The target was an addiction module toxin of the RelE/StbE family from Rhizobium, possibly a single domain of the full protein. Its binding site was mostly helical, mixing charged and nonpolar side chains, with a small contribution from a loop.

Target sequence: MKLLWSAKAASDRKRAIQFIADKNVGAAIGQLDEIERQTDFLIDQPEIGRPGRIDGTRELVISRTSLIVIYRVRQKLKQVEILRLVHGAQKWPPKS

The starting binder was an antibody Fv: VH: QVQLVQSGAEVKKPGASVKVSCKASGYTFTDYRMNWVRQAPRQGLEWMGMIYPLGGLARYAQKFKDRVTMTRDTSTSTVYMELSSLRSEDTAVYYCARQERFPYGDALLYWGQGTLVTVSS VL: DIVMTQTPLSLSVTPGQPASISCRSSESLVYKNGTNLLYWYLHKPGQPPQLLIYLASKRASGVPDRFSGSGSGTDFTLKISRVEAEDVGVYYCMQTLGETYTFGGGTKVEIK

Structure prediction before any mutation:
Amino acid sequence: MKLLWSAKAASDRKRAIQFIADKNVGAAIGQLDEIERQTDFLIDQPEIGRPGRIDGTRELVISRTSLIVIYRVRQKLKQVEILRLVHGAQKWPPKS
Amino acid sequence: QVQLVQSGAEVKKPGASVKVSCKASGYTFTDYRMNWVRQAPRQGLEWMGMIYPLGGLARYAQKFKDRVTMTRDTSTSTVYMELSSLRSEDTAVYYCARQERFPYGDALLYWGQGTLVTVSS
Amino acid sequence: DIVMTQTPLSLSVTPGQPASISCRSSESLVYKNGTNLLYWYLHKPGQPPQLLIYLASKRASGVPDRFSGSGSGTDFTLKISRVEAEDVGVYYCMQTLGETYTFGGGTKVEIK
């Protein structure tokens, strides 16, 4: 499968990494490593995340971080689309 | 085709600085980390550090952290390694190497041609 | 830092004979999914290092099948089933599990 990062998810990732980098650059690179390694597993194993709180999505907890990846599997297109990257302390989904 | 082309050989005196460039082509520059590895005469390969070009974040080996700076210019797809306070033991060939991603793990598959830096009185 | 220890320091091998190189790490190199973050390189004089084996056991593209990697955790082996003249050089293991990457000390392979 192909792995795609949505514009919102790419922005989420940038903000999360910058927040950590302002305090500890080494830690920021370490968390980016974990995000990239673990989301890359979705290419071969798109089912490893838990069923998401929003219908039609799945959630991958990124181990060694406080981050959760929200994604969906578009089986007919052979794509995994990363929709959001959220901090585990954030309320998800947000109240409408 | 992935290519990494480094700047030419340099001769420096002790106490000076050197800045080696590595120009990348054939791939999306900001998607992959770039590593710097050196080999001094009669010594093995030595990892110096890496830079993530998208954000410019860099991590350095403990041995070099006080003397090395890695930077990039995304407009030219070029990574730089600057080593200051040079000593004779810094005489070495310096390589840039692209860090791979899934399914290759963190392998260093594509390497620059190497840059000889000679530090002598 | 994770210390990588290679043995032997050098090998002198009759052409066509096997060679075996050991690499030990001071910590387990197993990542969360069971993958070992260990790599083997060959450095020939006048050339950049060449990736041979990635993730402990997978052969890089274009690398002859006489090269094989094995091991897990802290003990890893590179084997060359039949050494050829073009295999001369220094072999290095490398780990990427730690925050800093480290190479083994190298094993020089020569032809008798």

All verdicts on binding came from predicted interfaces, so structures and outcomes alike were computed rather than measured. Residues were numbered sequentially along each chain, not by an antibody scheme.

The first mutant, heavy-chain F102G/D106I, altered CDR-H3, where Phe102 had rested against target Asp40, Ile43 and Asp44, and Asp106 had formed a salt bridge with target Arg37. It was predicted to bind much more weakly than the start, and no reliable complex emerged. Losing the ring, losing the charge and loosening the loop with glycine could each have contributed.

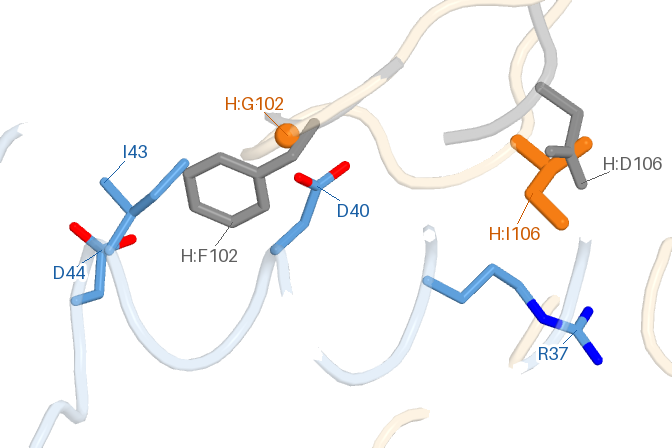
Heavy-chain F102G/D106I, with old side chains in gray, new ones in orange, and target Arg37, Asp40, Ile43 and Asp44 in blue. Dashes in these pictures mark polar contacts in a single prediction; some don't hold up in repeat predictions, and the text doesn't count them.

Heavy-chain R59T/light-chain Y31V changed both chains. Arg59 in CDR-H2 had paired with target Asp33, touched Ile29 and hydrogen-bonded to the Gly26 backbone, while Tyr31 in CDR-L1 had hydrogen-bonded to target Glu34 and lain against Arg37 and Phe41. The mutant came out far behind in the prediction. Its placement was uncertain, but such short replacements probably could not reach the old partners.

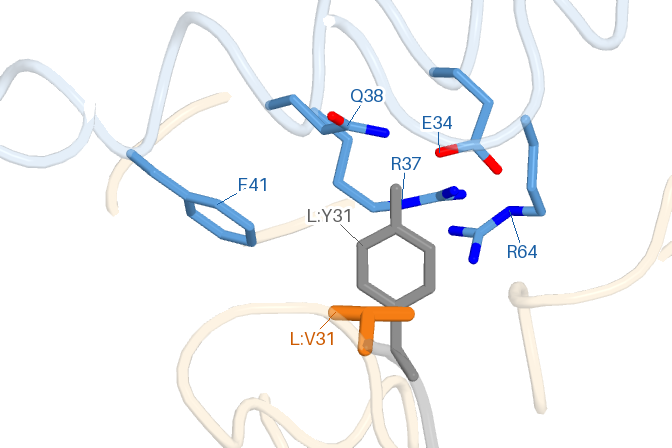
Light-chain Y31V with target Glu34, Arg37, Gln38, Phe41 and Arg64.

In heavy-chain Y52F/light-chain K32N, the CDR-H2 tyrosine had touched target Leu32 and hydrogen-bonded to Glu36, and the CDR-L1 lysine had leaned on target Gln38. The predicted effect was about neutral, and the start was retained. Phe52 kept Leu32 but lost the hydrogen bond, while Asn32 bonded to target Gln38 and Ser63. Either both changes mattered little or they offset each other.

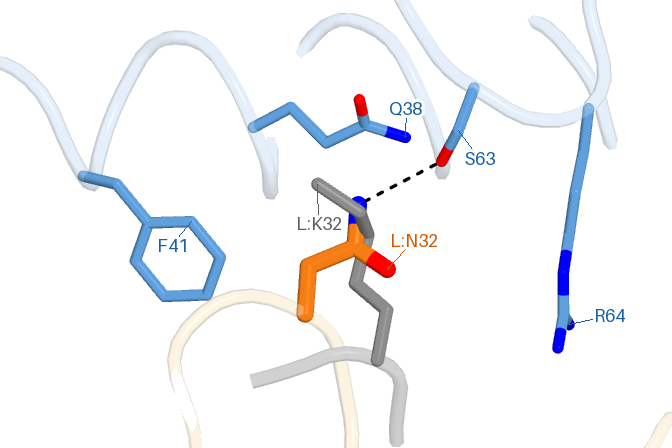
Light-chain K32N with target Gln38, Phe41, Ser63 and Arg64.

Heavy-chain R33K/R59E replaced the arginines that shared target Asp33, of which Arg33 in CDR-H1 had also bridged to target Glu36. This mutant was predicted to bind more weakly, with no dependable binding geometry. Glutamate was probably repelled by Asp33, and lysine, though positive, may have spanned neighbouring acids less well than arginine's broad guanidinium group.

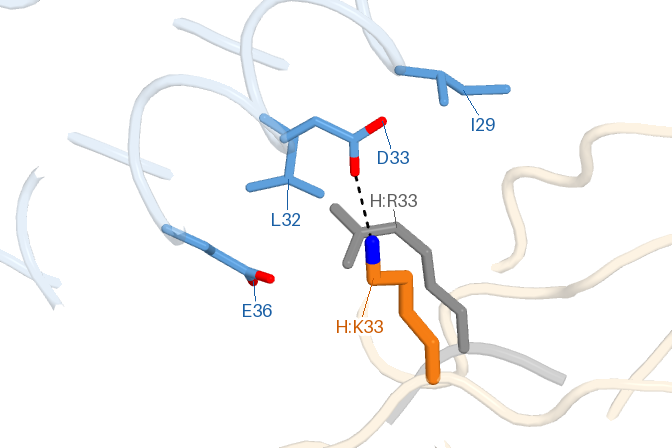
Heavy-chain R33K beside target Ile29, Leu32, Asp33 and Glu36.

Heavy-chain F102Y/D106E revisited the ring lying on target Asp40, Ile43 and Asp44 and the acid paired with target Arg37. It came out ahead in the prediction and became the best design so far, so later mutants were built with both swaps. Tyr102 preserved the packing and added a hydrogen bond to Asp44, while Glu106 kept the salt bridge. The new hydroxyl was a plausible cause, although the longer acid might also have helped.

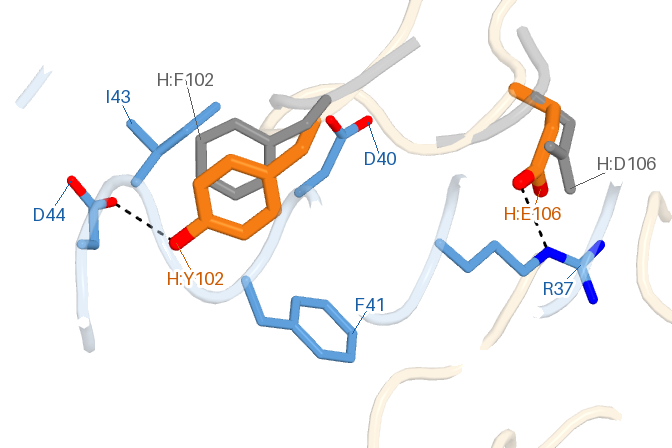
Heavy-chain F102Y/D106E with target Arg37, Asp40, Phe41, Ile43 and Asp44.

Next came heavy-chain R101Y/light-chain Y31P. Arg101 in CDR-H3 had formed a salt bridge with target Asp40, and Tyr31 in this background had hydrogen-bonded to target Gln38 as well as Glu34. The predicted effect was strongly negative, and the binder could not be placed with confidence. Tyrosine offered Asp40 no opposite charge, and proline removed an aromatic side chain and may have distorted CDR-L1.

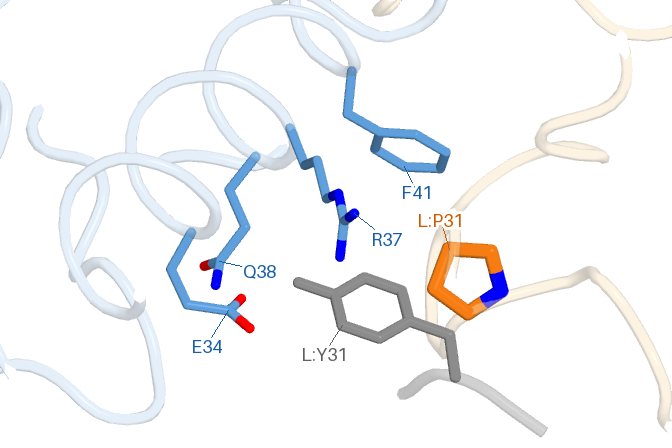
Light-chain Y31P with target Glu34, Arg37, Gln38 and Phe41.

Heavy-chain A58I/Y102R changed a CDR-H2 alanine that had grazed target Val25 and Ile29, along with the tyrosine bonded to target Asp44. It fell behind the best design so far in the prediction. Ile58 settled against Val25, but Arg102 retained only target Asp40 and Ile43. Elsewhere, some new packing appeared, while heavy-chain Arg101 approached the similarly charged target Arg13. That repulsion and the loss of Asp44 may have outweighed the gains.

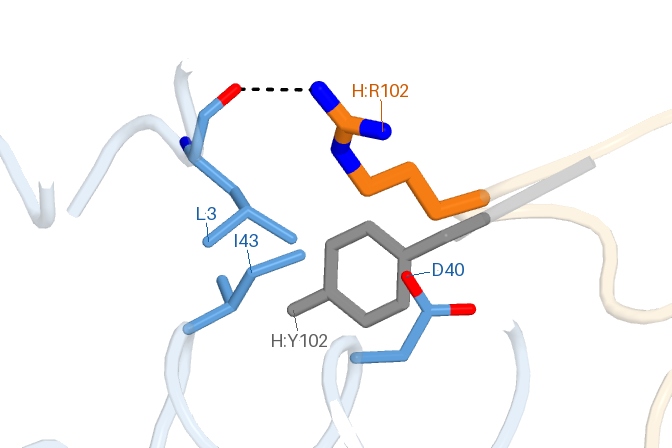
Heavy-chain Y102R near target Leu3, Asp40 and Ile43, with the old binder laid onto the new pose.

Heavy-chain A58K/R59K replaced the same alanine and the adjacent arginine, which had contacted target Ile29 and Asp33. Binding was predicted to be weaker. Lys58 hardly engaged the target, and Lys59 stayed on Ile29 without a salt bridge to Asp33. This suggested that arginine's reach and shape mattered in addition to its charge.

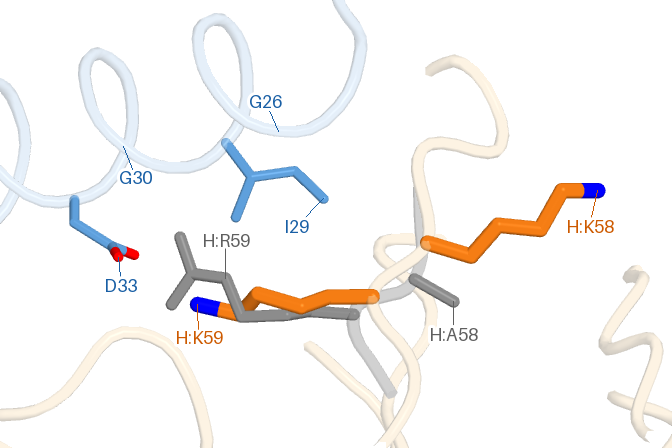
Heavy-chain A58K/R59K with target Gly26, Ile29, Gly30 and Asp33.

In heavy-chain R33Y/light-chain K32F, the arginine had bridged target Asp33 and Glu36, and the lysine had lain against target Ser63 and the like-charged Arg64. The prediction put this mutant far behind and yielded no trustworthy complex. Any relief of repulsion near Arg64 was probably small beside the loss of the arginine's charge pairing.

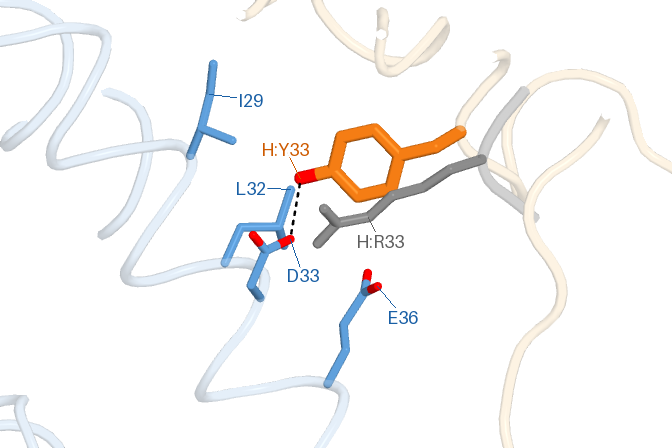
Heavy-chain R33Y beside target Ile29, Leu32, Asp33 and Glu36.

Heavy-chain Y52N/R101Y exchanged the tyrosine on target Leu32 and Glu36 and the arginine paired with target Asp40. It was predicted to bind far more weakly, and its contacts could not be assigned reliably. Lost aromatic packing and a lost salt bridge were both likely costs. R101Y had now figured in two large drops, though never alone.

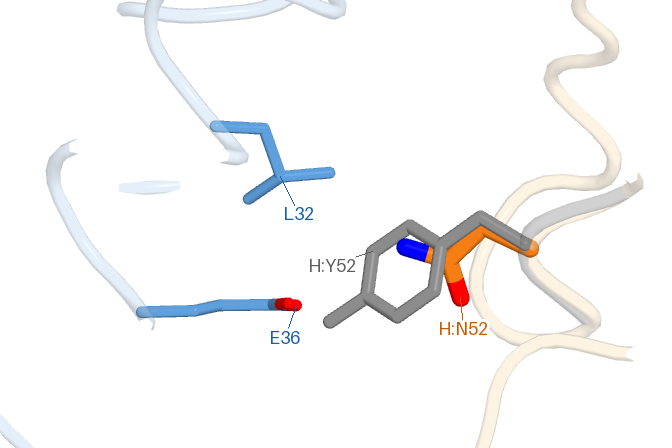
Heavy-chain Y52N near target Leu32 and Glu36, with the mutant laid onto the earlier design's pose.

Light-chain Y31F/N33P stayed within CDR-L1, where Tyr31 had hydrogen-bonded to target Glu34 and Gln38 and Asn33 had touched target Phe41. The predicted effect was large and negative. Phe31 still covered target Arg37 and Phe41 but lacked the hydrogen bonds, and Pro33 made no lasting contact. The missing hydroxyl, a loop constrained by proline, or both could have been responsible.

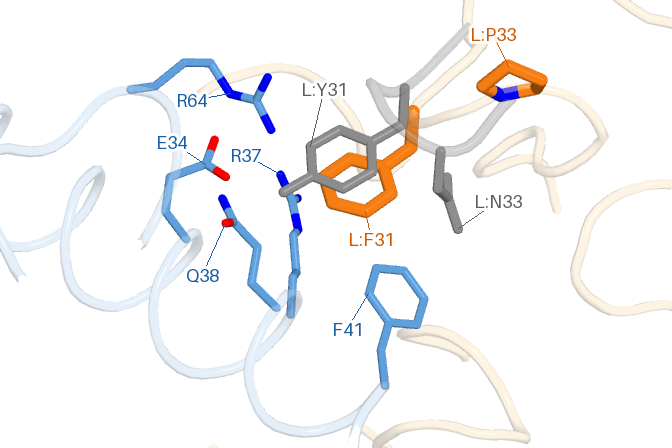
Light-chain Y31F/N33P with target Glu34, Arg37, Gln38, Phe41 and Arg64.

Heavy-chain L54F/light-chain Y31E changed a CDR-H2 leucine that had brushed target Arg13 and the tyrosine set among target Glu34, Arg37, Gln38 and Phe41. The mutant came out behind in the prediction. Phe54 reached target Arg13 and Lys14, and heavy-chain Tyr52 gained contacts, but Glu31 only skimmed Arg37. Heavy-chain Glu106 also lost its salt bridge, and packing at target Phe41 and Ile43 fell away. An acid near Glu34 may have pushed this side of the interface apart.

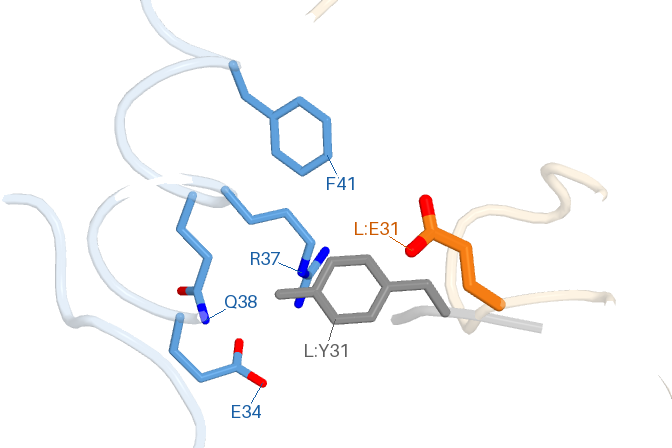
Light-chain Y31E with target Glu34, Arg37, Gln38 and Phe41.

Heavy-chain Y102W/light-chain Y31H put other rings in place of the tyrosines bonded to target Asp44 and to target Glu34 and Gln38, respectively. The predicted effect was negative. Trp102 hydrogen-bonded to Asp44 and, through its backbone, to target Asp40, but traded target Ile43 for Phe41. His31 kept Glu34 and target Arg37 while losing Gln38 and Phe41. At least one ring apparently fitted less well than tyrosine.

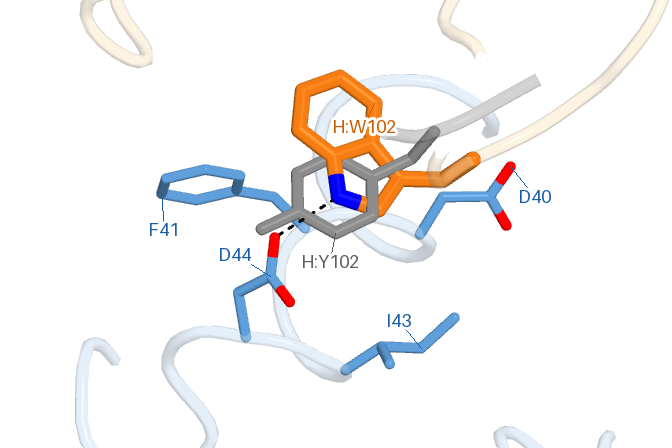
Heavy-chain Y102W with target Asp40, Phe41, Ile43 and Asp44.

Heavy-chain R33L/light-chain Y31F replaced the arginine between target Asp33 and Glu36 and the tyrosine bonded to target Glu34 and Gln38. Much weaker binding was predicted, with no convincing arrangement of the complex. Both replacements were nonpolar and probably left the target's acids without partners.

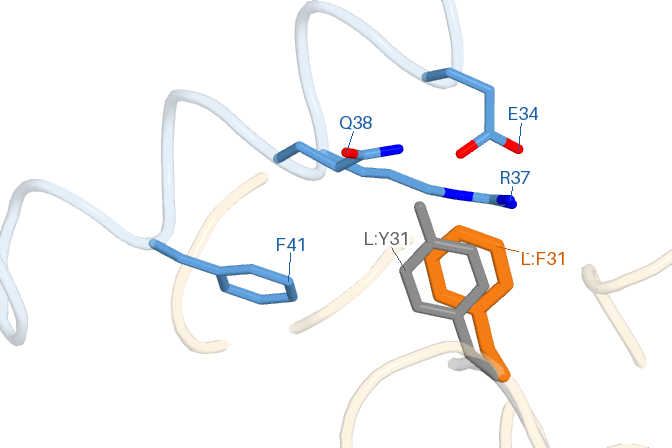
Light-chain Y31F near target Glu34, Arg37, Gln38 and Phe41, with the mutant laid onto the earlier design's pose.

In heavy-chain G55F/light-chain L37F, the CDR-H2 glycine had made no consistent contact, and the CDR-L1 leucine had only grazed target Arg37. This mutant was predicted to bind far more tightly and became the best design so far, with both swaps carried forward. Phe55 lay against target Arg13, Ile17 and Leu32, and Phe37 against target Arg37. Heavy-chain Tyr52 also gained packing with target Ile29 and hydrogen bonds to Asp33, including its backbone. The rings probably filled spare space, burying nonpolar surface and offering flat faces to arginines, but their contributions could not be separated.

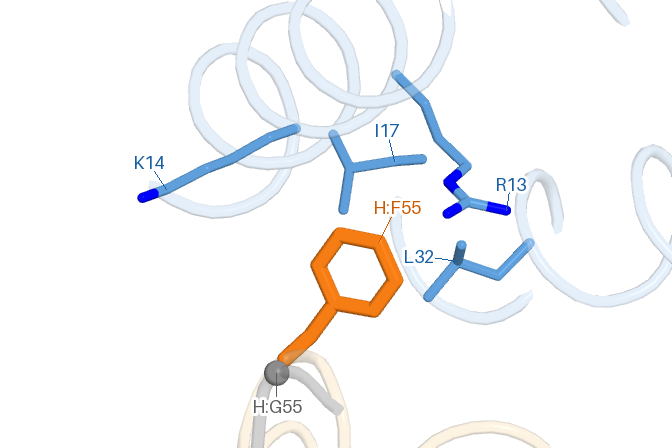
Heavy-chain G55F with target Arg13, Lys14, Ile17 and Leu32.

Heavy-chain R101H/E106Y replaced the arginine that by now bridged target Glu36 and Asp40 and the glutamate paired with target Arg37. It came out behind in the prediction. His101 scarcely reached Glu36, and Tyr106 rested on Arg37 without a salt bridge. The backbone of light-chain Leu97 gained a hydrogen bond to Arg37, but heavy-chain Tyr52 lost its bond to the target Asp33 backbone and heavy-chain Phe55 left target Arg13. The new contacts apparently did not repay the lost charge pairing.

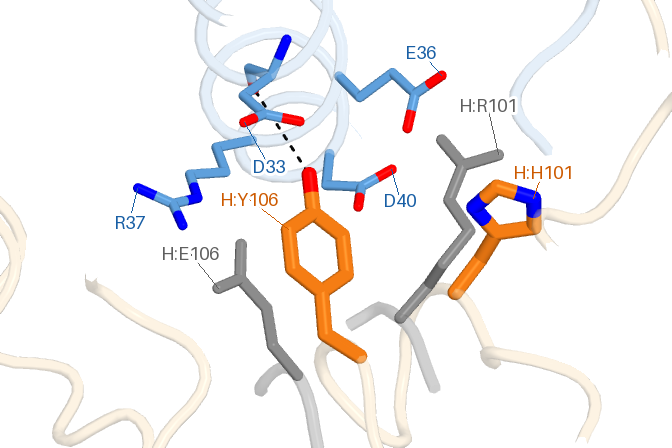
Heavy-chain R101H/E106Y with target Asp33, Glu36, Arg37 and Asp40.

The best design overall carried heavy-chain G55F/F102Y/D106E and light-chain L37F. It was predicted to bind far more tightly than the start, and its interface was modelled with confidence.

Its sequence was: VH: QVQLVQSGAEVKKPGASVKVSCKASGYTFTDYRMNWVRQAPRQGLEWMGMIYPLFGLARYAQKFKDRVTMTRDTSTSTVYMELSSLRSEDTAVYYCARQERYPYGEALLYWGQGTLVTVSS VL: DIVMTQTPLSLSVTPGQPASISCRSSESLVYKNGTNFLYWYLHKPGQPPQLLIYLASKRASGVPDRFSGSGSGTDFTLKISRVEAEDVGVYYCMQTLGETYTFGGGTKVEIK

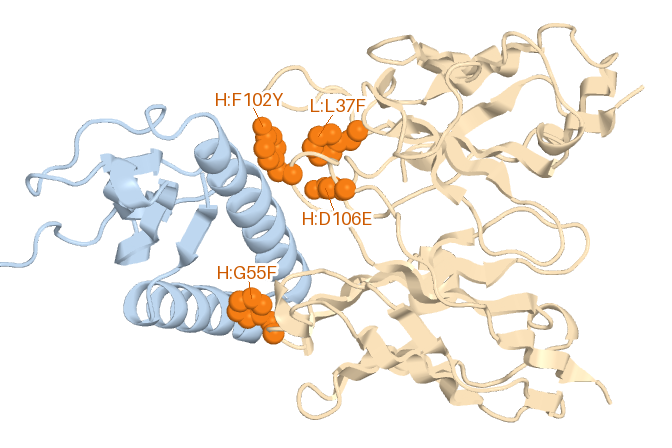
The whole final complex, with the target in pale blue, the binder in pale orange and side chains that differ from the start as orange spheres.

Taken together, the predictions favored a binder that matched the charges along the target's helical surface. Heavy-chain arginines at 33, 59 and 101 faced target Asp33, Glu36 and Asp40, and an acid at heavy-chain 106 faced target Arg37. Tyrosines combined packing with hydrogen bonding at light-chain 31, against target Glu34 and Phe41, and at heavy-chain 102, against target Ile43 and Asp44. Heavy-chain 52 appeared to accept tyrosine or phenylalanine beside target Leu32. The largest predicted gain came from phenylalanines placed together at heavy-chain 55, over target Arg13, Ile17 and Leu32, and at light-chain 37, against target Arg37.

The predictions disfavored mutants that replaced those heavy-chain arginines, even with lysine, removed the acid at heavy-chain 106, exchanged light-chain Tyr31 or put proline into CDR-L1. Because the swaps always came in pairs, each preference remained an inference, but the favored pattern was to keep the salt bridges and hydrogen bonds while adding aromatic packing around them.